A single phenylalanine, in the company of methionines, leucines and charged side chains, marks the binding site on the co-chaperone HscB homolog from Pseudomonadota.

The target sequence is: MNIDLTRNYFELFGFAENFSINQEQLAEKYRSFQSELHPDRFANASDQERRISVQTTAYVNEAYTTLKSDLKRSHYLLKLSDIEFNADTETSSDAAFLMQTMELHEQVEDASSADSPLEALDELSKQLKQQQQQLVDQFTNQYEDNDLDSAKETALKLQFYERLTDQVRKKQEQHEEELL

The starting design, a helical minibinder of 68 residues, is: MTLRTQYRLQKFIAWVHLTQLYDDAQEEAKKLSGEQAKRLMDAVTEIIKETERAFQELGEIIDELEAQ

In silico complex, binder last:
């Protein structure tokens, strides 16, 4: 079965271009691609066939990584709608949101000095997940309503929550290693 | 907005951008030789350290001004 590299990531995995996708179906299709692209299938292939196989594998892996992540999937949807999204240089214009996330960041930094750092970090993780889900729902509605300017602002806000979640995870790993 | 609040906000925004830079550099380093990977990561780390030092110094100045 030939994998068509001219299709976008949603088409490749058999999804409509919607933010909400079934993650189990995504993983199942990805496993099917991995089986089809296994190196054993190309043991006797020409050099050209092996190069195509490598390119196809890279494309499939990028598509999977993109669709699996809420943030990357939001960026990709905006890109498909010709909305430029530069997370490195763009900042949310919502001052209240920026102050709120700044305070969360400071709470994560301070958690390492708490009496029970892993409990403090776990509580922050739950709070971040709840707030992140609200933004995911908001993006879904804004994109479905074709309110792409608002969807872009919501995606910028999701970037901040991804950074905060990564901060919590890294500190949890650090404190867990200290217990070993 | 007070100077203290603007300082806290700008320090936070810098943290967001510098962690992105660090993560992007790490991904690029995986594609490089050990020597070039080290050179890239050393340069990025120096930017982060210099930025952190500058914010620390500014925070100390703000602390002194508020104590007056």
């Amino acid at each position: 079965m030939n994998i068509d590299l001219t299709r976008n990531y949603f088409e490749l995995f058999g999804f409509a271009e919607n933010f909400s996708i079934n993650q189990e179906q995504l993983a199942e299709k990805y496993r099917s691609f991995q089986s089809e692209l296994h190196p054993d299938r190309f043991a006797n292939a020409s050099d050209q066939e092996r190069r195509i196989s490598v390119q196809t594998t890279a494309y499939v892996n990028e598509a999977y990584t993109t669709l699996k992540s809420d943030l990357k999937r939001s960026h990709y949807l905006l890109k498909l709608s010709d909305i430029e999204f530069n997370a490195d240089t763009e900042t949310s214009s919502d001052a209240a949101f920026l102050m709120q996330t700044m305070e969360l960041h400071e709470q994560v930094e301070d958690a390492s000095s708490a009496d029970s750092p892993l409990e403090a970090l776990d509580e922050l993780s739950k709070q971040l997940k709840q707030q992140q889900q609200q933004l995911v729902d908001q993006f879904t509605n804004q994109y479905e309503d074709n309110d792409l300017d608002s969807a872009k602002e919501t995606a910028l806000k999701l970037q901040f929550y991804e950074r905060l979640t990564d901060q919590v995870r890294k500190k949890q790993e650090q404190h867990e290693e200290e217990l070993l | 907005m007070t100077l203290r609040t603007q300082y806290r906000l700008q320090k936070f925004i810098a943290w967001v951008h510098l962690t992105q830079l660090y993560d992007d550099a790490q991904e690029e380093a995986k594609k490089l030789s050990g020597e070039q990977a080290k050179r890239l990561m050393d340069a990025v780390t120096e930017i982060i350290k210099e930025t952190e030092r500058a914010f620390q110094e500014l925070g100390e100045i703000i602390d002194e001004l508020e104590a007056q």

All structures and binding outcomes described here are computed predictions, not measurements. Each variant carries one or more swaps in the binder and is compared with the parent, the best design so far.

What happens on swapping phenylalanine 12 to tyrosine, in the binder's first helix? The swap is expected to reduce affinity sharply. Phe12 nestles among the target's Thr101, Met102, His105 and Phe160, whereas the variant cannot be placed reliably. This largely nonpolar pocket may have no place for a hydroxyl.

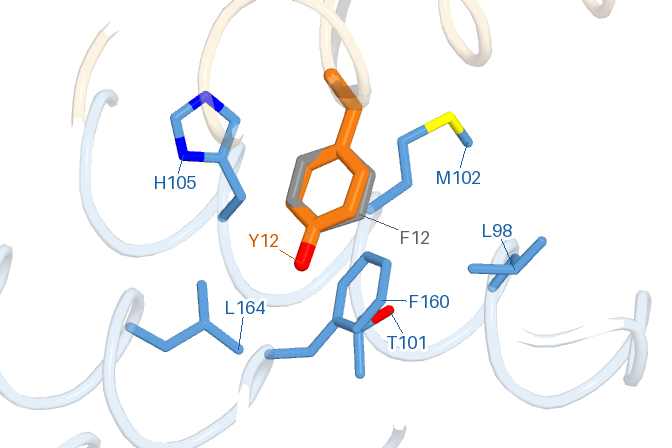
Phenylalanine 12 (gray) to tyrosine (orange), overlaid on the parent's pose, with target residues including Thr101, Met102, His105 and Phe160 in blue. Throughout, dashed lines are the polar contacts of just the one model drawn; the text counts only contacts that most of the models share.

How does phenylalanine 12 to tryptophan fare? Again, a large reduction in affinity is expected. No dependable binding arrangement emerges, which suggests that the double ring is too bulky for the pocket.

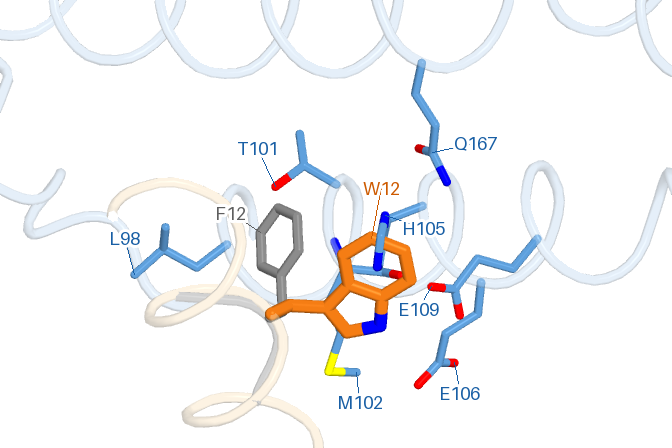
Phenylalanine 12 to tryptophan on the parent's pose, with target Thr101, Met102 and His105.

What follows from tryptophan 15 to serine, one turn along? This is expected to reduce affinity greatly. Trp15 lies against the target's His105, Arg163, Leu164 and Gln167. Serine probably cannot cover so broad a surface, and the binder's placement becomes uncertain.

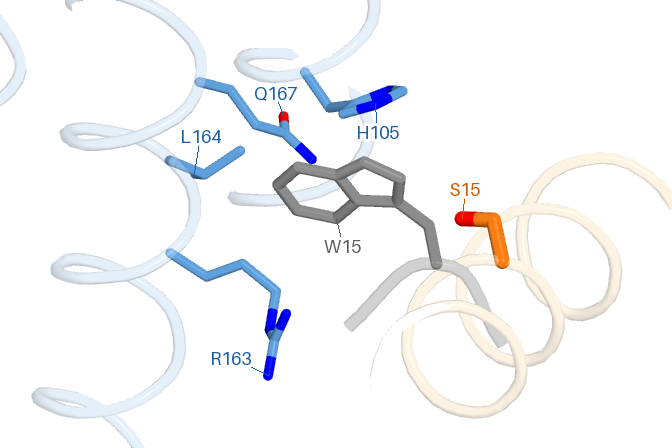
Tryptophan 15 to serine, with target His105, Arg163, Leu164 and Gln167.

What about leucine 21 to isoleucine, also in the first helix? It is expected to enhance affinity, and the variant becomes the parent. Leu21 has no lasting contact, while Ile21 rests against Asp88 in a target loop, and the binder's Val16 gains contact with target Arg163. Branching nearer the backbone may fit the loop better.

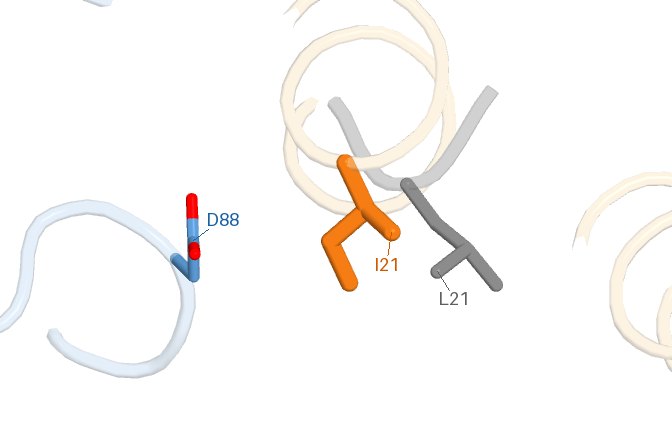
Leucine 21 to isoleucine, with target Asp88.

What does leucine 58 to glutamine do in the second helix? Enhanced affinity is expected, so the swap is carried forward. Neither side chain steadily touches the target. The binder's Ile13 gains contact with target Phe160, but the contacts do not explain how this comes about.

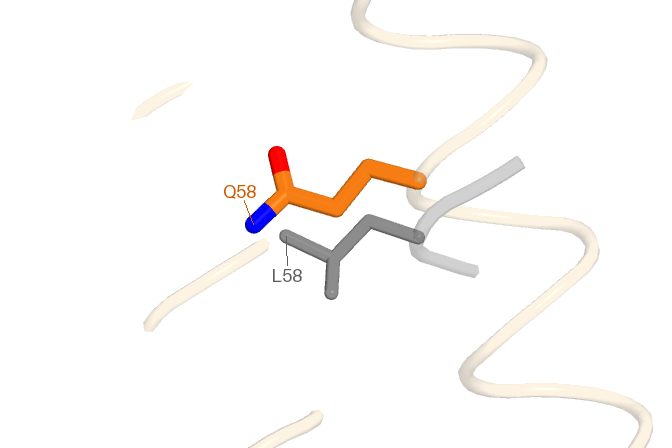
Leucine 58 to glutamine, with no target residue close enough to draw.

Back in the first helix, what comes of arginine 8 to glutamine? The swap is expected to reduce affinity steeply. Arg8 leans on the target's Met102 and forms a salt bridge with its Glu106. The variant has no trustworthy placement, plausibly because neutral glutamine cannot supply that charge pairing.

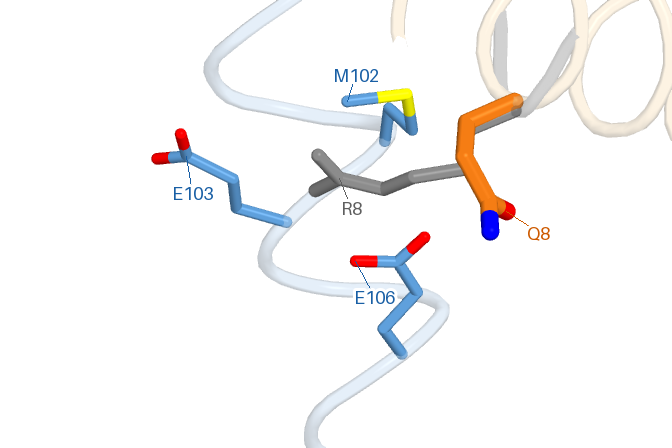
Arginine 8 to glutamine on the parent's pose, with target Met102, Glu103 and Glu106.

How does the design respond to phenylalanine 55 to leucine? Predicted affinity is about the same, and the parent stays. Neither residue engages the target from this second-helix position.

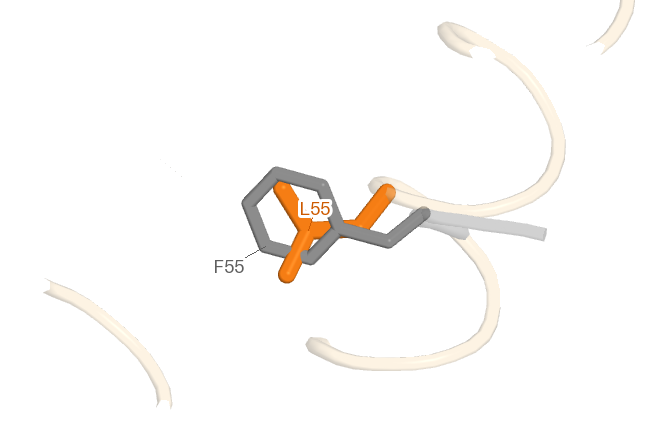
Phenylalanine 55 to leucine, with no target residue in range.

What is the effect of arginine 8 to alanine? Affinity is expected to be greatly reduced. Ala8 still touches target Met102, but the salt bridge to Glu106 is gone, the binder shifts, and its Ile13 leaves target Thr91. Taken with the glutamine variant, this suggests that arginine's charge and reach matter.

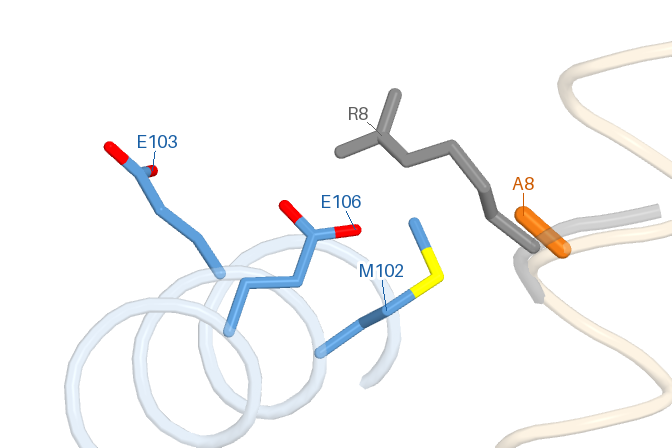
Arginine 8 to alanine, with target Met102, Glu103 and Glu106.

And threonine 5 to glutamine, near the start of the first helix? Little change in affinity is expected, and the swap is not kept. Thr5 sits against the target's Met99, which Gln5 only grazes, so this contact seems to contribute little.

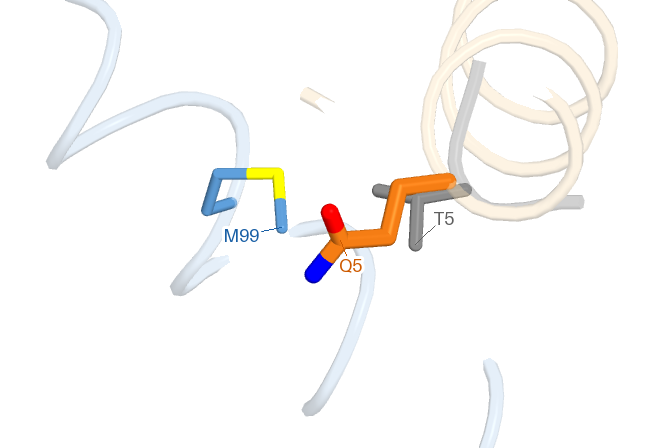
Threonine 5 to glutamine, with target Met99.

What results from combining histidine 17 to tyrosine, isoleucine 21 to histidine and aspartate 24 to asparagine? Together they are expected to reduce affinity. His17 holds the target loop, touching Asp88 and Thr89 and hydrogen bonding to Thr91 and the backbone of Asp88 and Glu90. Tyr17 keeps only the Asp88 packing and the Glu90 bond, adding a bond to target Gln159.

His21 loses contact with Asp88, while Asn24 removes a like charge near it and the binder's Gln20 gains a hydrogen bond to it. The binder's Ile13 and Val16 also lose packing. The losses may outweigh the gains, but no single swap can be blamed.

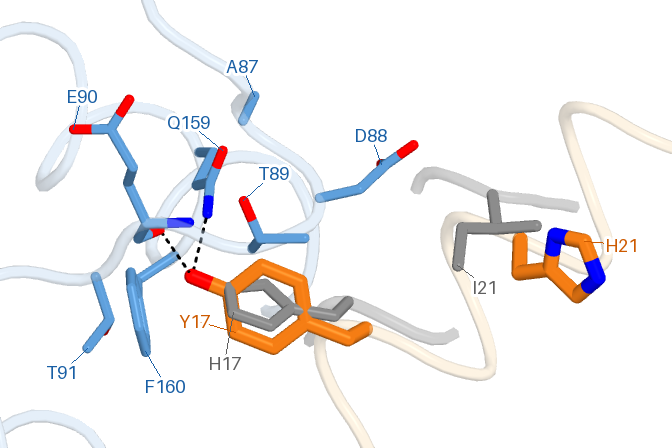
Histidine 17 to tyrosine and isoleucine 21 to histidine, with target Ala87 through Thr91, Gln159 and Phe160.

How do aspartate 23 to alanine, isoleucine 47 to lysine and threonine 51 to serine fare together? They are expected to enhance affinity, and all three enter the parent. Ala23 gives up a salt bridge and merely brushes target Arg163, while the binder's Gln20 gains a hydrogen bond to that arginine and contact with target Gln159. Positions 47 and 51, in the second helix, have no steady target contact before or after. Better seating of Gln20 may help, though no swap is isolated.

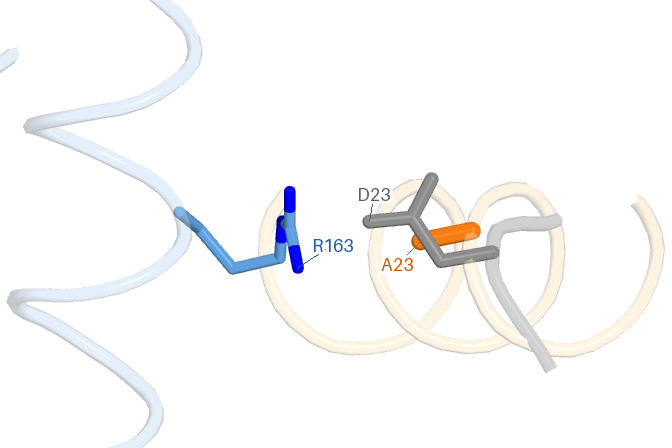
Aspartate 23 to alanine, with target Arg163.

What about threonine 5 to leucine, histidine 17 to lysine and alanine 23 to aspartate? Expected affinity is essentially unchanged, so the parent stands. Leu5 keeps the contact with target Met99. Lys17 hydrogen bonds to the target's Gln159 and the backbone of its Ala87 and Glu90. Asp23 pairs with target Arg163 and Lys170 but lies near the like-charged Asp166, and the binder's Gln20 loses its recent gains. These changes may cancel.

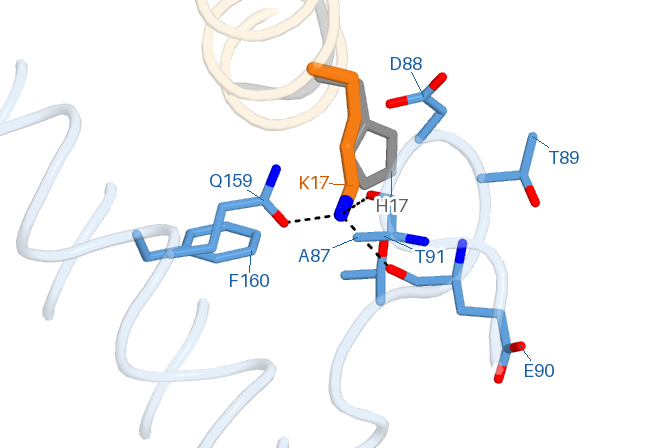
Histidine 17 to lysine, with target Ala87 through Thr91, Gln159 and Phe160.

What does alanine 54 to valine do? It is expected to leave affinity about level and is not retained. This second-helix position makes no steady contact with the target in either form.

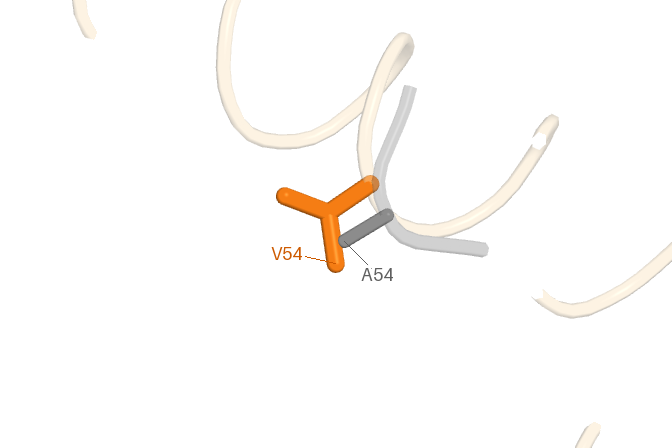
Alanine 54 to valine, with no target residue near enough to show.

What happens with arginine 8 to leucine, phenylalanine 12 to leucine and threonine 19 to aspartate? The set is expected to reduce affinity severely, and no reliable complex emerges. Leucine offers neither the charge that pairs with target Glu106 nor the ring that meets target Phe160, while Thr19 only skims target Arg163 in the parent. Earlier variants point to the first two swaps, but their shares are unknown.

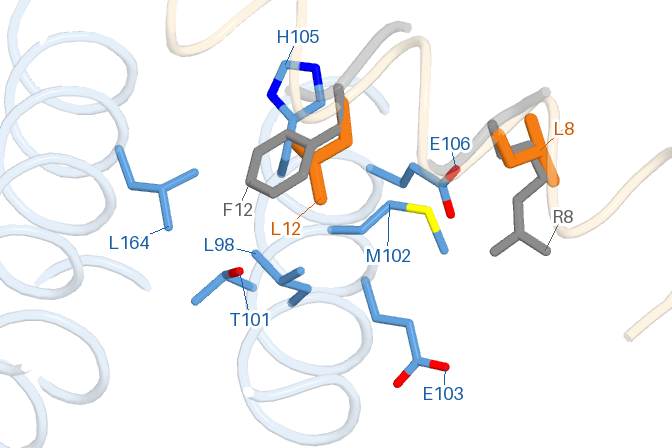
Phenylalanine 12 and arginine 8 to leucine on the parent's pose, with target Met102, His105 and Glu106.

And isoleucine 61 to alanine, late in the second helix? No appreciable change in affinity is expected, and the parent remains. Neither the large nor the small side chain has a steady partner on the target.

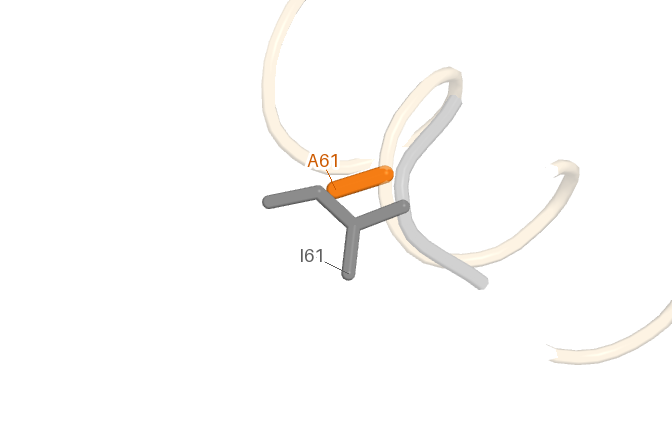
Isoleucine 61 to alanine, with no target residue in range.

What comes of threonine 19 to isoleucine, glutamine 20 to methionine and alanine 23 to glycine? Strongly reduced affinity is expected. Ile19 presses against target Arg163, but Met20, touching target Ala87 and Gln159, loses glutamine's hydrogen bond to that arginine. Gly23 makes no lasting contact, and the binder's Lys31 loses its salt bridge to target Glu62. The lost polar bonds and glycine's tendency to loosen helices could both contribute.

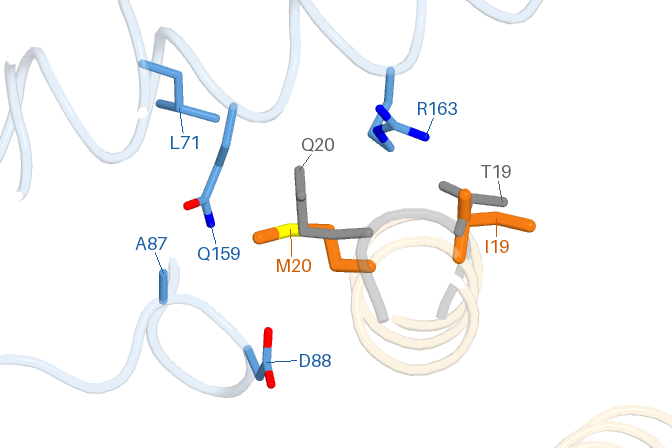
Glutamine 20 to methionine and threonine 19 to isoleucine, with target Ala87, Gln159 and Arg163.

How does a variant with arginine 8 to alanine, aspartate 24 to lysine and lysine 31 to asparagine compare? Its swaps are expected to reduce affinity greatly, and its position on the target is unresolved. Lys24 could in principle complement target Asp88, but the partners of target Glu106 and Glu62 are both removed. Judging from the single swap, Ala8 alone could account for the result.

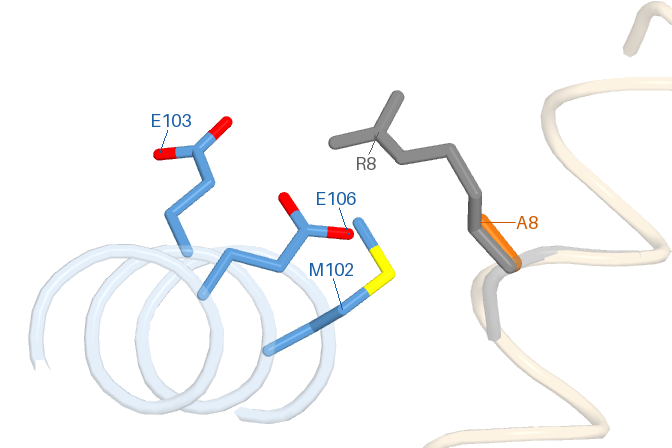
Arginine 8 to alanine on the parent's pose, with target Met102, Glu103 and Glu106.

What follows from phenylalanine 12 to tryptophan, histidine 17 to valine and glutamate 27 to arginine? A steep reduction in affinity is expected, with no convincing placement of the binder. Trp12 is already unfavorable alone, and valine cannot make histidine's hydrogen bonds to the target loop. Glu27 hardly reaches target Lys72 in the parent, and the effect of replacing it cannot be separated out.

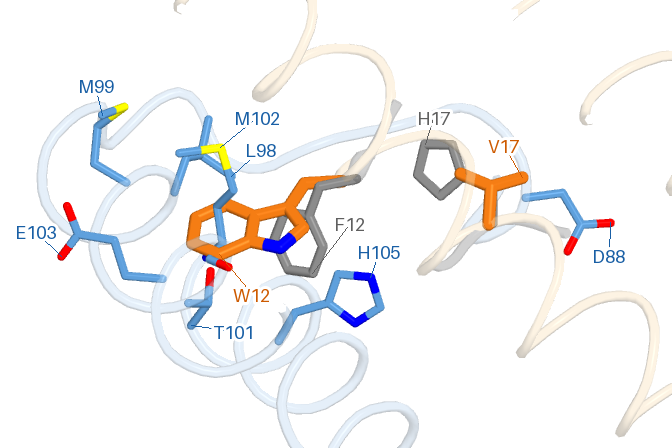
Histidine 17 to valine and phenylalanine 12 to tryptophan on the parent's pose, with target Asp88, Met102 and His105.

The best design overall carries leucine 21 to isoleucine, aspartate 23 to alanine, isoleucine 47 to lysine, threonine 51 to serine and leucine 58 to glutamine. Together these are expected to enhance affinity greatly over the start, and the interface is predicted with confidence.

Its sequence is: MTLRTQYRLQKFIAWVHLTQIYADAQEEAKKLSGEQAKRLMDAVTEKIKESERAFQEQGEIIDELEAQ

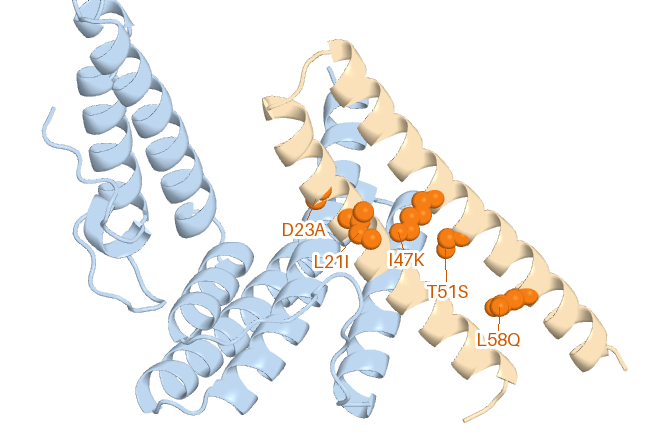
The final complex, with the target pale blue, the binder pale orange and side chains that differ from the start as orange spheres.

The predictions favor a binder whose first helix carries the interface. They call for arginine at position 8 to reach target Glu106, phenylalanine at 12 for the pocket by target Met102 and Phe160, and tryptophan at 15 to span target His105, Arg163, Leu164 and Gln167. Isoleucine is preferred to leucine at 21, beside target Asp88, and glutamine to leucine at 58, outside the interface. Less certainly, since the evidence comes from combined swaps, they favor a hydrogen bond donor such as histidine or lysine at 17 for the target loop, glutamine at 20 for target Arg163, and lysine at 31 for target Glu62.

Binder positions 5, 54, 55 and 61 tolerate the swaps tried. The predictions argue most clearly against enlarging Phe12, shrinking Trp15 or removing the charge of Arg8.